Designing a minibinder against an SMI1/KNR4 family protein

The target is an SMI1/KNR4 family protein from Bacteroidota, or possibly one domain of it.

Target sequence: MTKIEILPLDGVEIENVGKISLGQSKSEVEQLLGQPSTNSNQNRLFYTDYEFRIDLDKNGKIEFIEFIYGPFPERTELSIYGINPFQIGADQLLEVLTEKNNGRIDNSEADYCFGFLNIAVGVWRDATPKDIEESIAEMKVNNEYEENKDWIEEDLTKAKNFWTIGIGIKNYYQ

Starting binder, 63 residues in three helices: MTRFEQILEAVLAQARELRAETGRLDPVAVFHFIEQYYDLHKDPALKRKVSRAVDAQLRKEYG

Predicted complex (target, then binder):
Amino acid sequence: MTKIEILPLDGVEIENVGKISLGQSKSEVEQLLGQPSTNSNQNRLFYTDYEFRIDLDKNGKIEFIEFIYGPFPERTELSIYGINPFQIGADQLLEVLTEKNNGRIDNSEADYCFGFLNIAVGVWRDATPKDIEESIAEMKVNNEYEENKDWIEEDLTKAKNFWTIGIGIKNYYQ
Amino acid sequence: MTRFEQILEAVLAQARELRAETGRLDPVAVFHFIEQYYDLHKDPALKRKVSRAVDAQLRKEYG
């Protein structure tokens, strides 16, 4: 497991590799991390070994870095503000980020997506436990639960956490 | 073909390519690769709809 420290407004520190900073160029990223995955393009660099995507602005500079293999990453162990964002529950992560942000939050897609404007942090998930519990209840009424039990219970487990966390340059969510 | 259906087809194609390249299958990671075409990061509701549909189809195909 590779340890990665997420530093809002600054970048990410990758254990035994080095630091990727917001505002760096594409060539600086490639010099440190090597070639991105083949599905990358000039504006979006995918690094499967580190389980993140780097988004470049129109000038080829890093504007956003997002960890996209949550809630159960296989290669990385993440830390932000001293906690692992994919090991604590979504409500607890929101409490930490709300306190650190100490300001305006874009909650227009709550409880699925939140943008923390002061720290330029974003989180996302496609479902909440309530959504999955409602689906389970509906399946039971229709006598469909037992044949779907394994996958729907997995979805319930995944719904307890956010699936992605990203950091951006100052004012990214403005 | 609707916009949702176009995106879903593109994301599933990328999922199959990613699995061949890396040996991994993760529906969340897959549709992030398509964001370059549809800017799904900035449309979280559509992103959710696509993510749920991709997950359902890939589980049917790969168990």

The site consists largely of strands and loops. It combines the target's aromatic side chains, such as Y112 and W124, with the positive charges of R44 and R53 and the negative charges of E66 and D126.

All structures and outcomes here are computed predictions, not measurements, and real binding may differ. Each candidate is made from and compared with the parent sequence, meaning the best design so far. Mutations are always in the binder.

1. The first candidate changes R to Y at position 52, in helix 3, where arginine grazes the target's D126. It is a poorer predicted binder and cannot be placed reliably on the target. Losing a positive charge beside an acidic residue may be the cost.

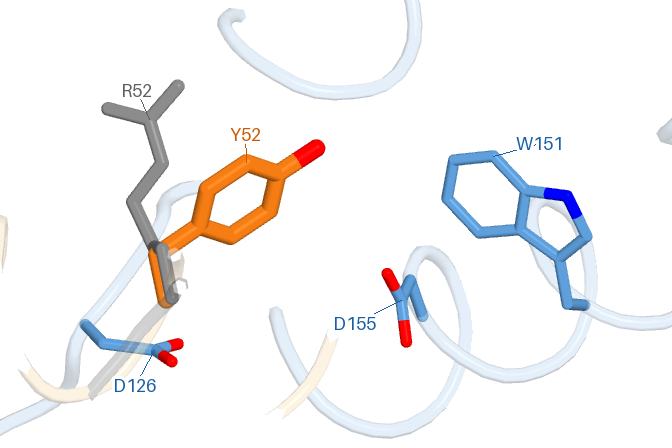
R to Y at position 52, with the old side chain in gray, the new one in orange, and target residues D126, W151 and D155 in blue. These views use one predicted model apiece and draw its polar contacts as dashes; the text goes by what most predictions agree on, which may be fewer bonds.

2. Two mutations come together: E to L at position 21, which has no stable target contact, and K to Y at position 47, which rests against the target's W124. The candidate is predicted to bind far worse, and its placement is uncertain. A rigid ring may fit beside W124 less easily than flexible lysine, though either mutation could be responsible.

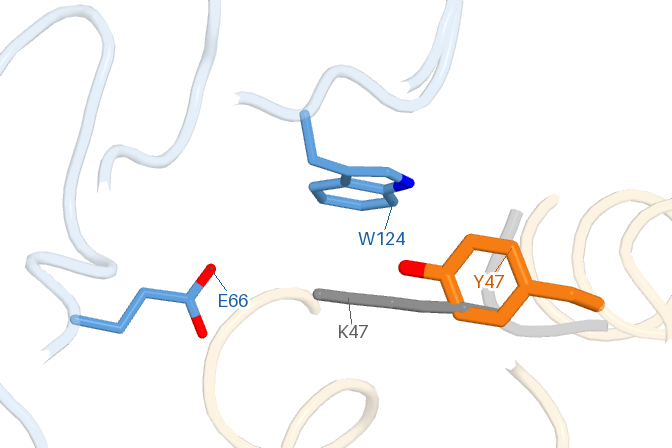
K to Y at position 47, with target residues E66 and W124.

3. This candidate combines D to L at position 26, a loop site with no regular partner, and Q to A at position 36, which brushes the target's N39 and R44. Predicted binding is about the same, so the parent sequence stays. The binder shifts, and A36 lies against the target's F46 and R53, with a backbone hydrogen bond to R44. Binder F31 leaves target W124, so gains and losses may cancel.

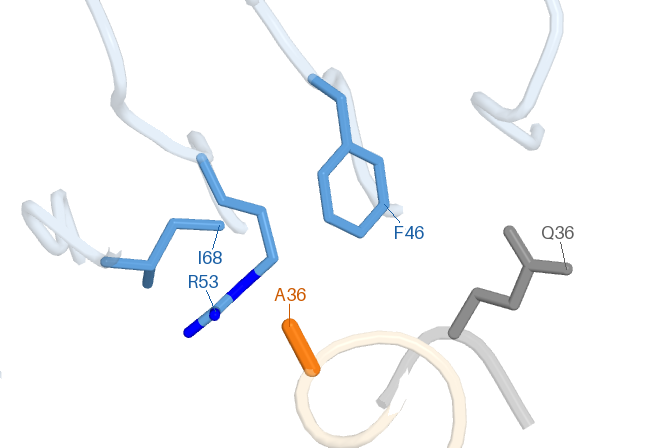
Q to A at position 36, with target residues F46, R53 and I68 and the old binder overlaid on the new pose.

4. Next is E to Y at position 35, in helix 2. The glutamate forms salt bridges with the target's R44 and R53, while lying near its like-charged E66. The modelled interface deteriorates sharply, leaving no dependable arrangement. Neutral tyrosine cannot form those bridges, which probably matters more than any relief of repulsion.

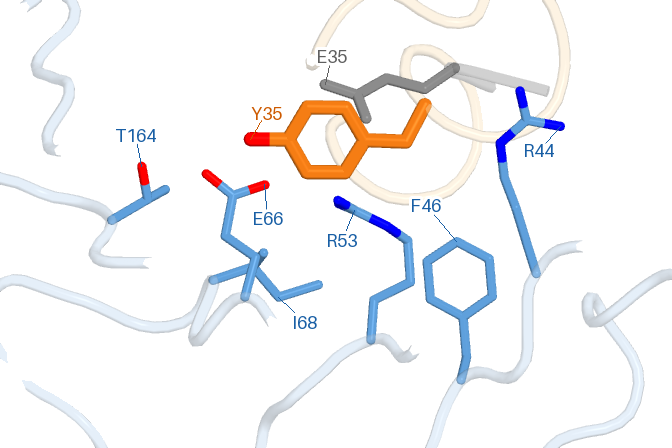
E to Y at position 35, with target residues including R44, R53 and E66.

5. In helix 3, R to K at position 52 accompanies R to Q at position 59. The arginines lightly touch the target's D126 and W151, respectively. This is expected to be a much weaker binder, and its position is unresolved. Such slight contacts do not explain the size of the loss, although removing a positive charge near acidic target residues may contribute.

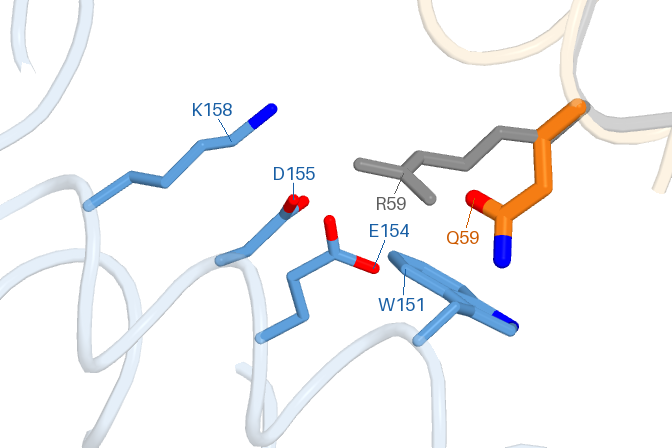
R to Q at position 59, overlaid on the earlier pose, with target residues W151, E154, D155 and K158.

6. Here E to R at position 21, which lacks a target partner, joins R to Q at position 52, which skims the target's D126. The modelled interaction is essentially unchanged, and neither mutation is kept. Q52 hydrogen bonds to the backbone of D126, and binder R48 gains a salt bridge with target E109. Binder D55 also approaches D126, and that repulsion may offset the gains.

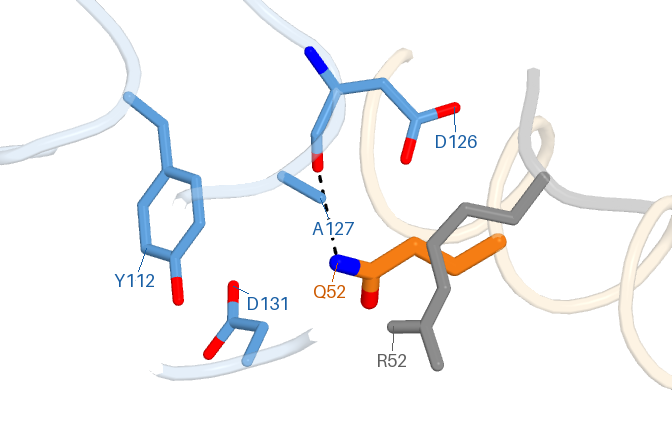
R to Q at position 52, with target residues Y112, D126, A127 and D131.

7. The mutations are R to Y at position 48 and S to V at position 51. R48 lies against the target's Y112 and D126 and hydrogen bonds to the D126 backbone; S51 also hydrogen bonds to D126. The modelled interaction gets much weaker, with no trustworthy placement. Valine has no hydroxyl and tyrosine no positive charge, so the pair probably suits this acidic loop poorly.

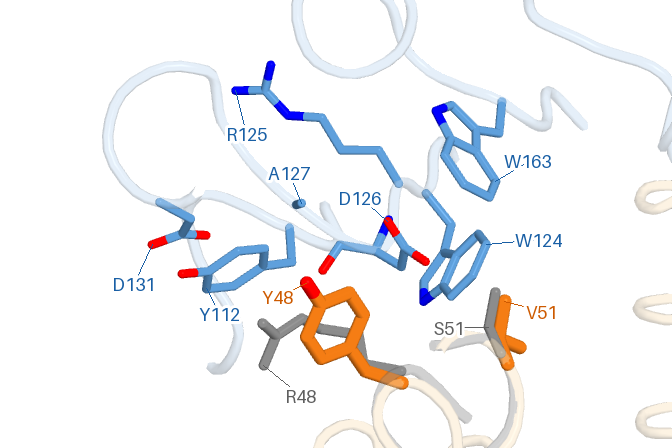
R to Y at position 48 and S to V at position 51, overlaid on the earlier pose, with target residues including Y112, W124 and D126.

8. A single mutation, R to W at position 59, replaces the arginine that grazes the target's W151. The result is a far poorer predicted binder whose contacts cannot be read reliably. Together with candidate 5, this suggests that a flexible positive side chain is useful near the target's E154 and D155.

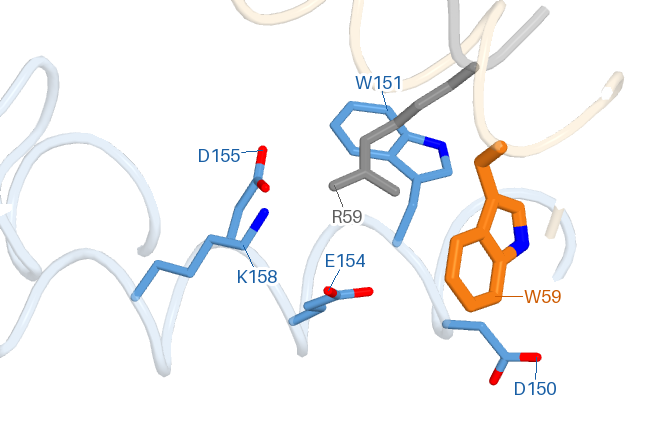
R to W at position 59, with target residues including W151, E154 and D155.

9. Q to V at position 36 is paired with R to D at position 48. Q36 brushes the target's N39 and R44, while R48 engages its Y112 and D126. The candidate is predicted to bind much worse and finds no clear orientation. Aspartate beside D126 could be repelled, but valine, which is less favorable in helices, may share the blame.

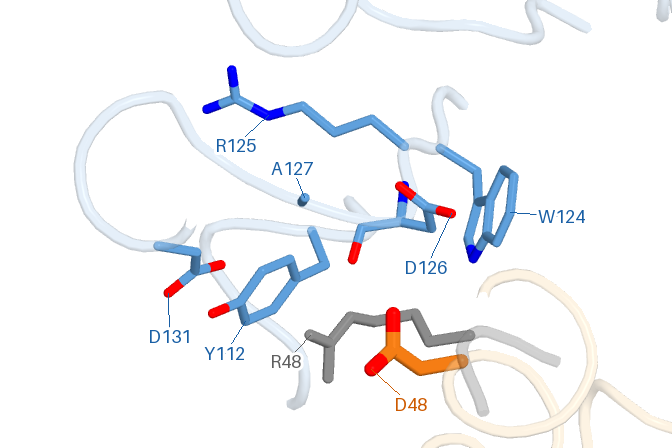
R to D at position 48, overlaid on the earlier pose, with target residues including Y112, D126 and D131.

10. This candidate has L to K at position 18, which makes no lasting target contact, and D to K at position 39, which forms a salt bridge with the target's R44. The modelled interface deteriorates, and the binding geometry becomes uncertain. Charge reversal beside R44 is a plausible cause, though losing leucine could also disturb the binder's fold.

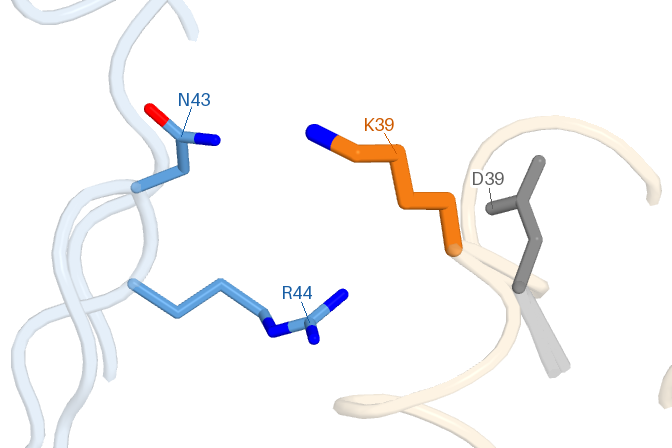
D to K at position 39, with target residues N43 and R44.

11. F to I at position 33, a site without consistent target contact, comes with K to Y at position 47, beside the target's W124. A much weaker binder is expected, with no reliable docking. Candidate 2 shares this tyrosine and this outcome, which casts suspicion on Y47, although neither candidate tests it alone.

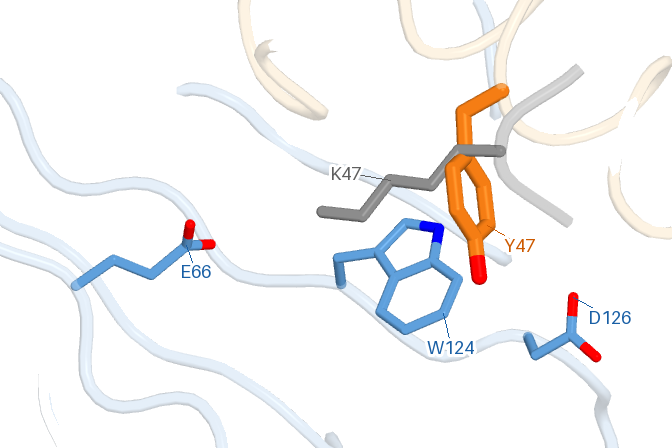
K to Y at position 47, with target residues E66, W124 and D126.

12. Now F to N at position 33 joins R to E at position 48. F33 has no regular target partner, whereas R48 contacts the target's Y112 and D126. The modelled interaction gets far weaker, and no convincing complex emerges. As in candidate 9, an acid near D126 may be repelled, but the effect of losing phenylalanine cannot be separated.

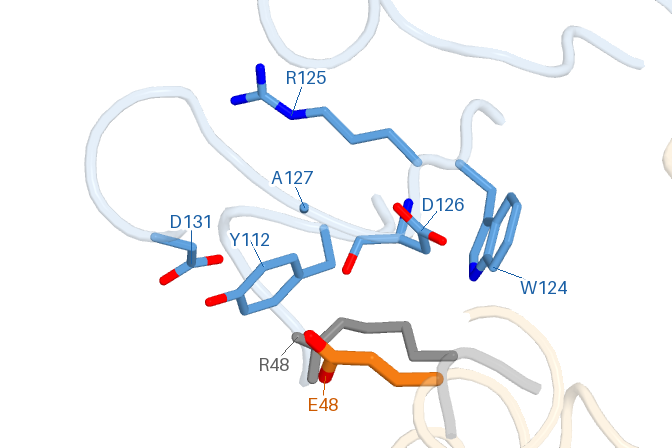
R to E at position 48, overlaid on the earlier pose, with target residues including Y112, D126 and D131.

13. L to P at position 40, a loop site with no stable target contact, is combined with R to Q at position 52, which grazes the target's D126. The candidate is predicted to bind far better and becomes the parent sequence. Q52 lies against D126 and hydrogen bonds to its backbone, while P40 brushes the target's R44 and R53. The binder shifts: its V28 meets target T48, and its D26 pairs with target R75, though near the like-charged E74. Binder D39 loses its bridge to R44. Proline may stiffen the loop in a useful shape. Since Q52 brings no net gain in candidate 6, the proline or the combination may matter, but neither mutation is isolated.

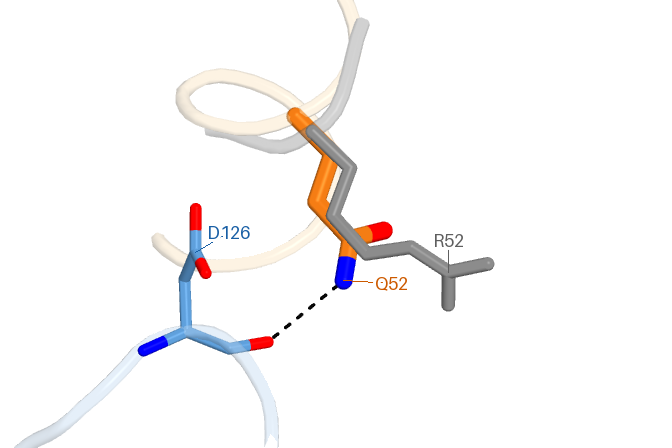
R to Q at position 52, with target residue D126.

14. The next pair is D to Q at position 26 and V to Q at position 28. D26 bridges to the target's R75 near E74, and V28 sits against the target's T48 and E51. This is a much poorer predicted binder, with an undetermined placement. Losing the charge pair, the compact nonpolar contact, or both could account for it.

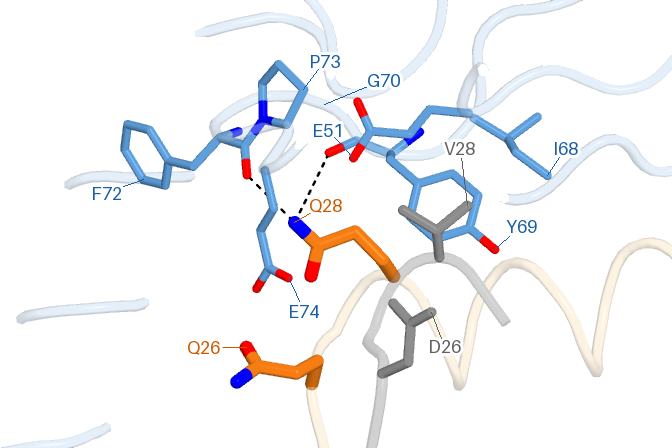
V to Q at position 28 and D to Q at position 26, with target residues including E51, I68 and E74.

15. In helix 2, P to R at position 27 accompanies F to I at position 31. P27 has no persistent target contact, while F31 nestles against the target's I68, W124 and T164. The modelled interface deteriorates greatly, and the new contacts are uncertain. Isoleucine may not cover the surface that the ring does, and losing proline could alter the start of the helix.

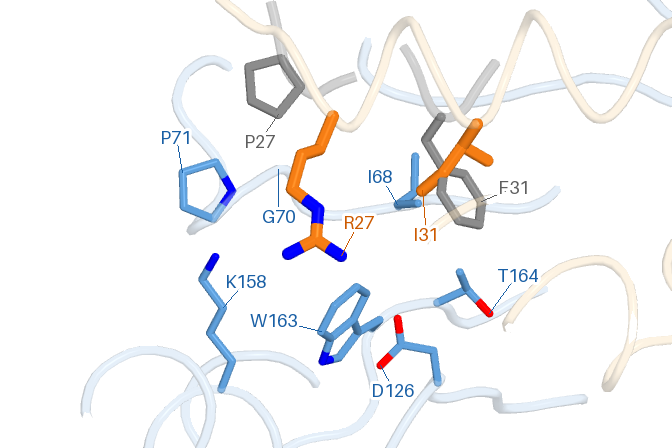
P to R at position 27 and F to I at position 31, overlaid on the earlier pose, with target residues including I68, P71 and T164.

16. K to V at position 47 is made alone. In this parent sequence, lysine rests on the target's W124 and forms a salt bridge with its E66. The candidate is expected to be a far weaker binder and has no well-defined position on the target. Valine cannot pair with E66, which is a likely reason.

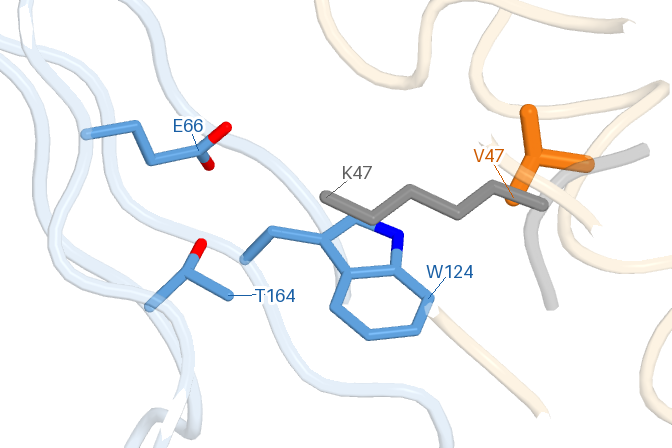
K to V at position 47, with target residues E66, W124 and T164.

17. This candidate carries P to L at position 27, which lacks a stable target partner, and R to M at position 59. R59 now lies against the target's W151 and bridges to its D155. The modelled interaction gets much weaker, without a credible arrangement. Methionine keeps a long side chain but drops the charge, consistent with a role for that charge, though the proline change may also contribute.

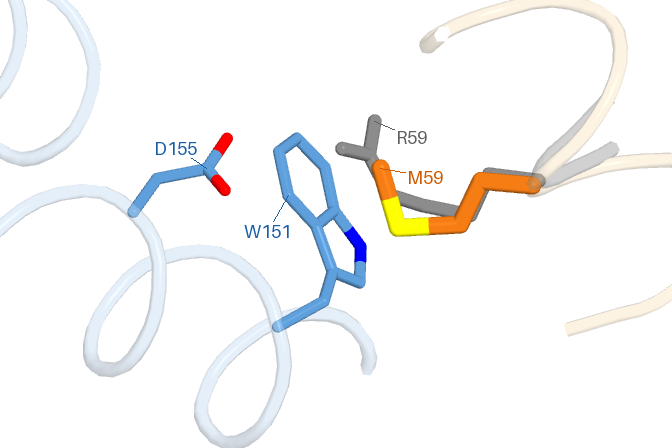
R to M at position 59, overlaid on the earlier pose, with target residues W151 and D155.

18. A to S at position 29 comes with Y to A at position 38. The old residues lightly touch the target's T48 and R44, respectively. The modelled interface improves, and both mutations enter the parent sequence. S29 still only grazes T48, and A38 has no steady partner. Binder D39 regains its salt bridge with R44. Binder Q36 trades its earlier hydrogen bonds with target N39 and R44 for packing on N39 and a bond to that residue's backbone, while binder F31 leaves target W124. The benefit seems indirect, perhaps because removing tyrosine lets the loop settle.

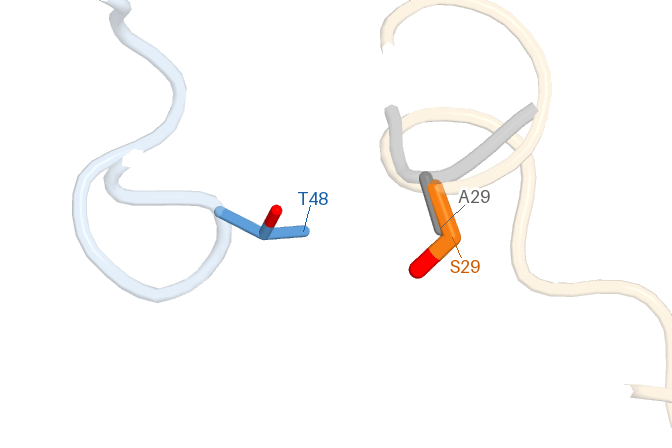
A to S at position 29, with target residue T48.

19. K to V at position 47 is made in this parent sequence, where lysine contacts the target's W124 without bridging to E66. The candidate is a better predicted binder, and the mutation is kept. V47 maintains the W124 contact, binder F31 gains packing on target W124 and T164 while leaving W163, and binder V28 reaches target I68. Like-charge approaches between binder K42 and target R44, and binder D55 and target D155, disappear. Unlike in candidate 16, there is no salt bridge to lose, so a compact nonpolar side chain may be free to improve the surrounding fit.

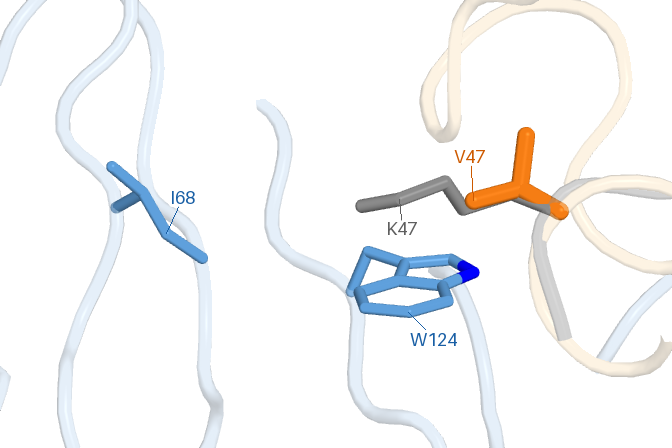
K to V at position 47, with target residues I68 and W124.

Candidate 19 is the best design overall and is predicted to bind far better than the start, with a confidently modelled interface. It carries the new residues S29, A38, P40, V47 and Q52.

Its sequence: MTRFEQILEAVLAQARELRAETGRLDPVSVFHFIEQYADPHKDPALVRKVSQAVDAQLRKEYG

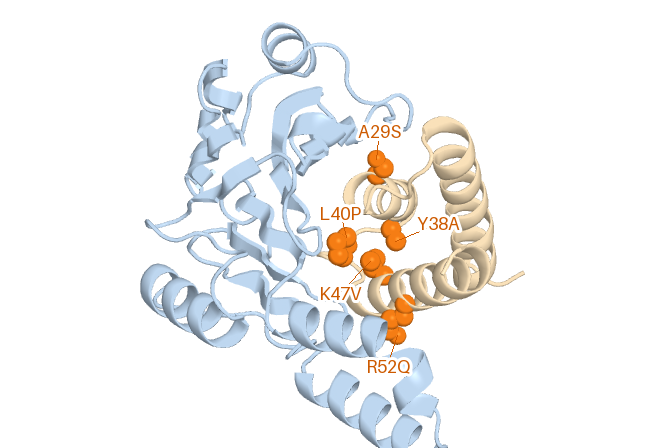
The whole final complex, with the target in pale blue, the binder in pale orange, and side chains that differ from the start as orange spheres.

The predictions favor a binder with nonpolar packing surrounded by well-matched polar groups. Binder V28 and aromatic F31 cover the target's I68, and F31 and V47 meet its W124. Acids at binder positions 35 and 39 complement the target's R44 and R53, and binder D26 pairs with target R75. Along helix 3, R48, S51 and Q52 supply hydrogen bonds to the target's D126, while arginine at position 59 lies against its W151. Binder H32 and H41 also pack and hydrogen bond in the model, though no candidate tests them. Proline at position 40 is favored together with Q52, and a small residue at position 38 together with S29.

The predictions argue against tyrosine at binder positions 35 and 52 and tryptophan at 59. Less directly, through paired mutations, they disfavor tyrosine at 47, charge reversal at 39 or 48, and replacing the residues at 26 to 28, 31, 33 and 51. Position 47 depends on its surroundings: lysine is favored in the design where it bridges to the target's E66, and valine in the later one where that bridge is absent.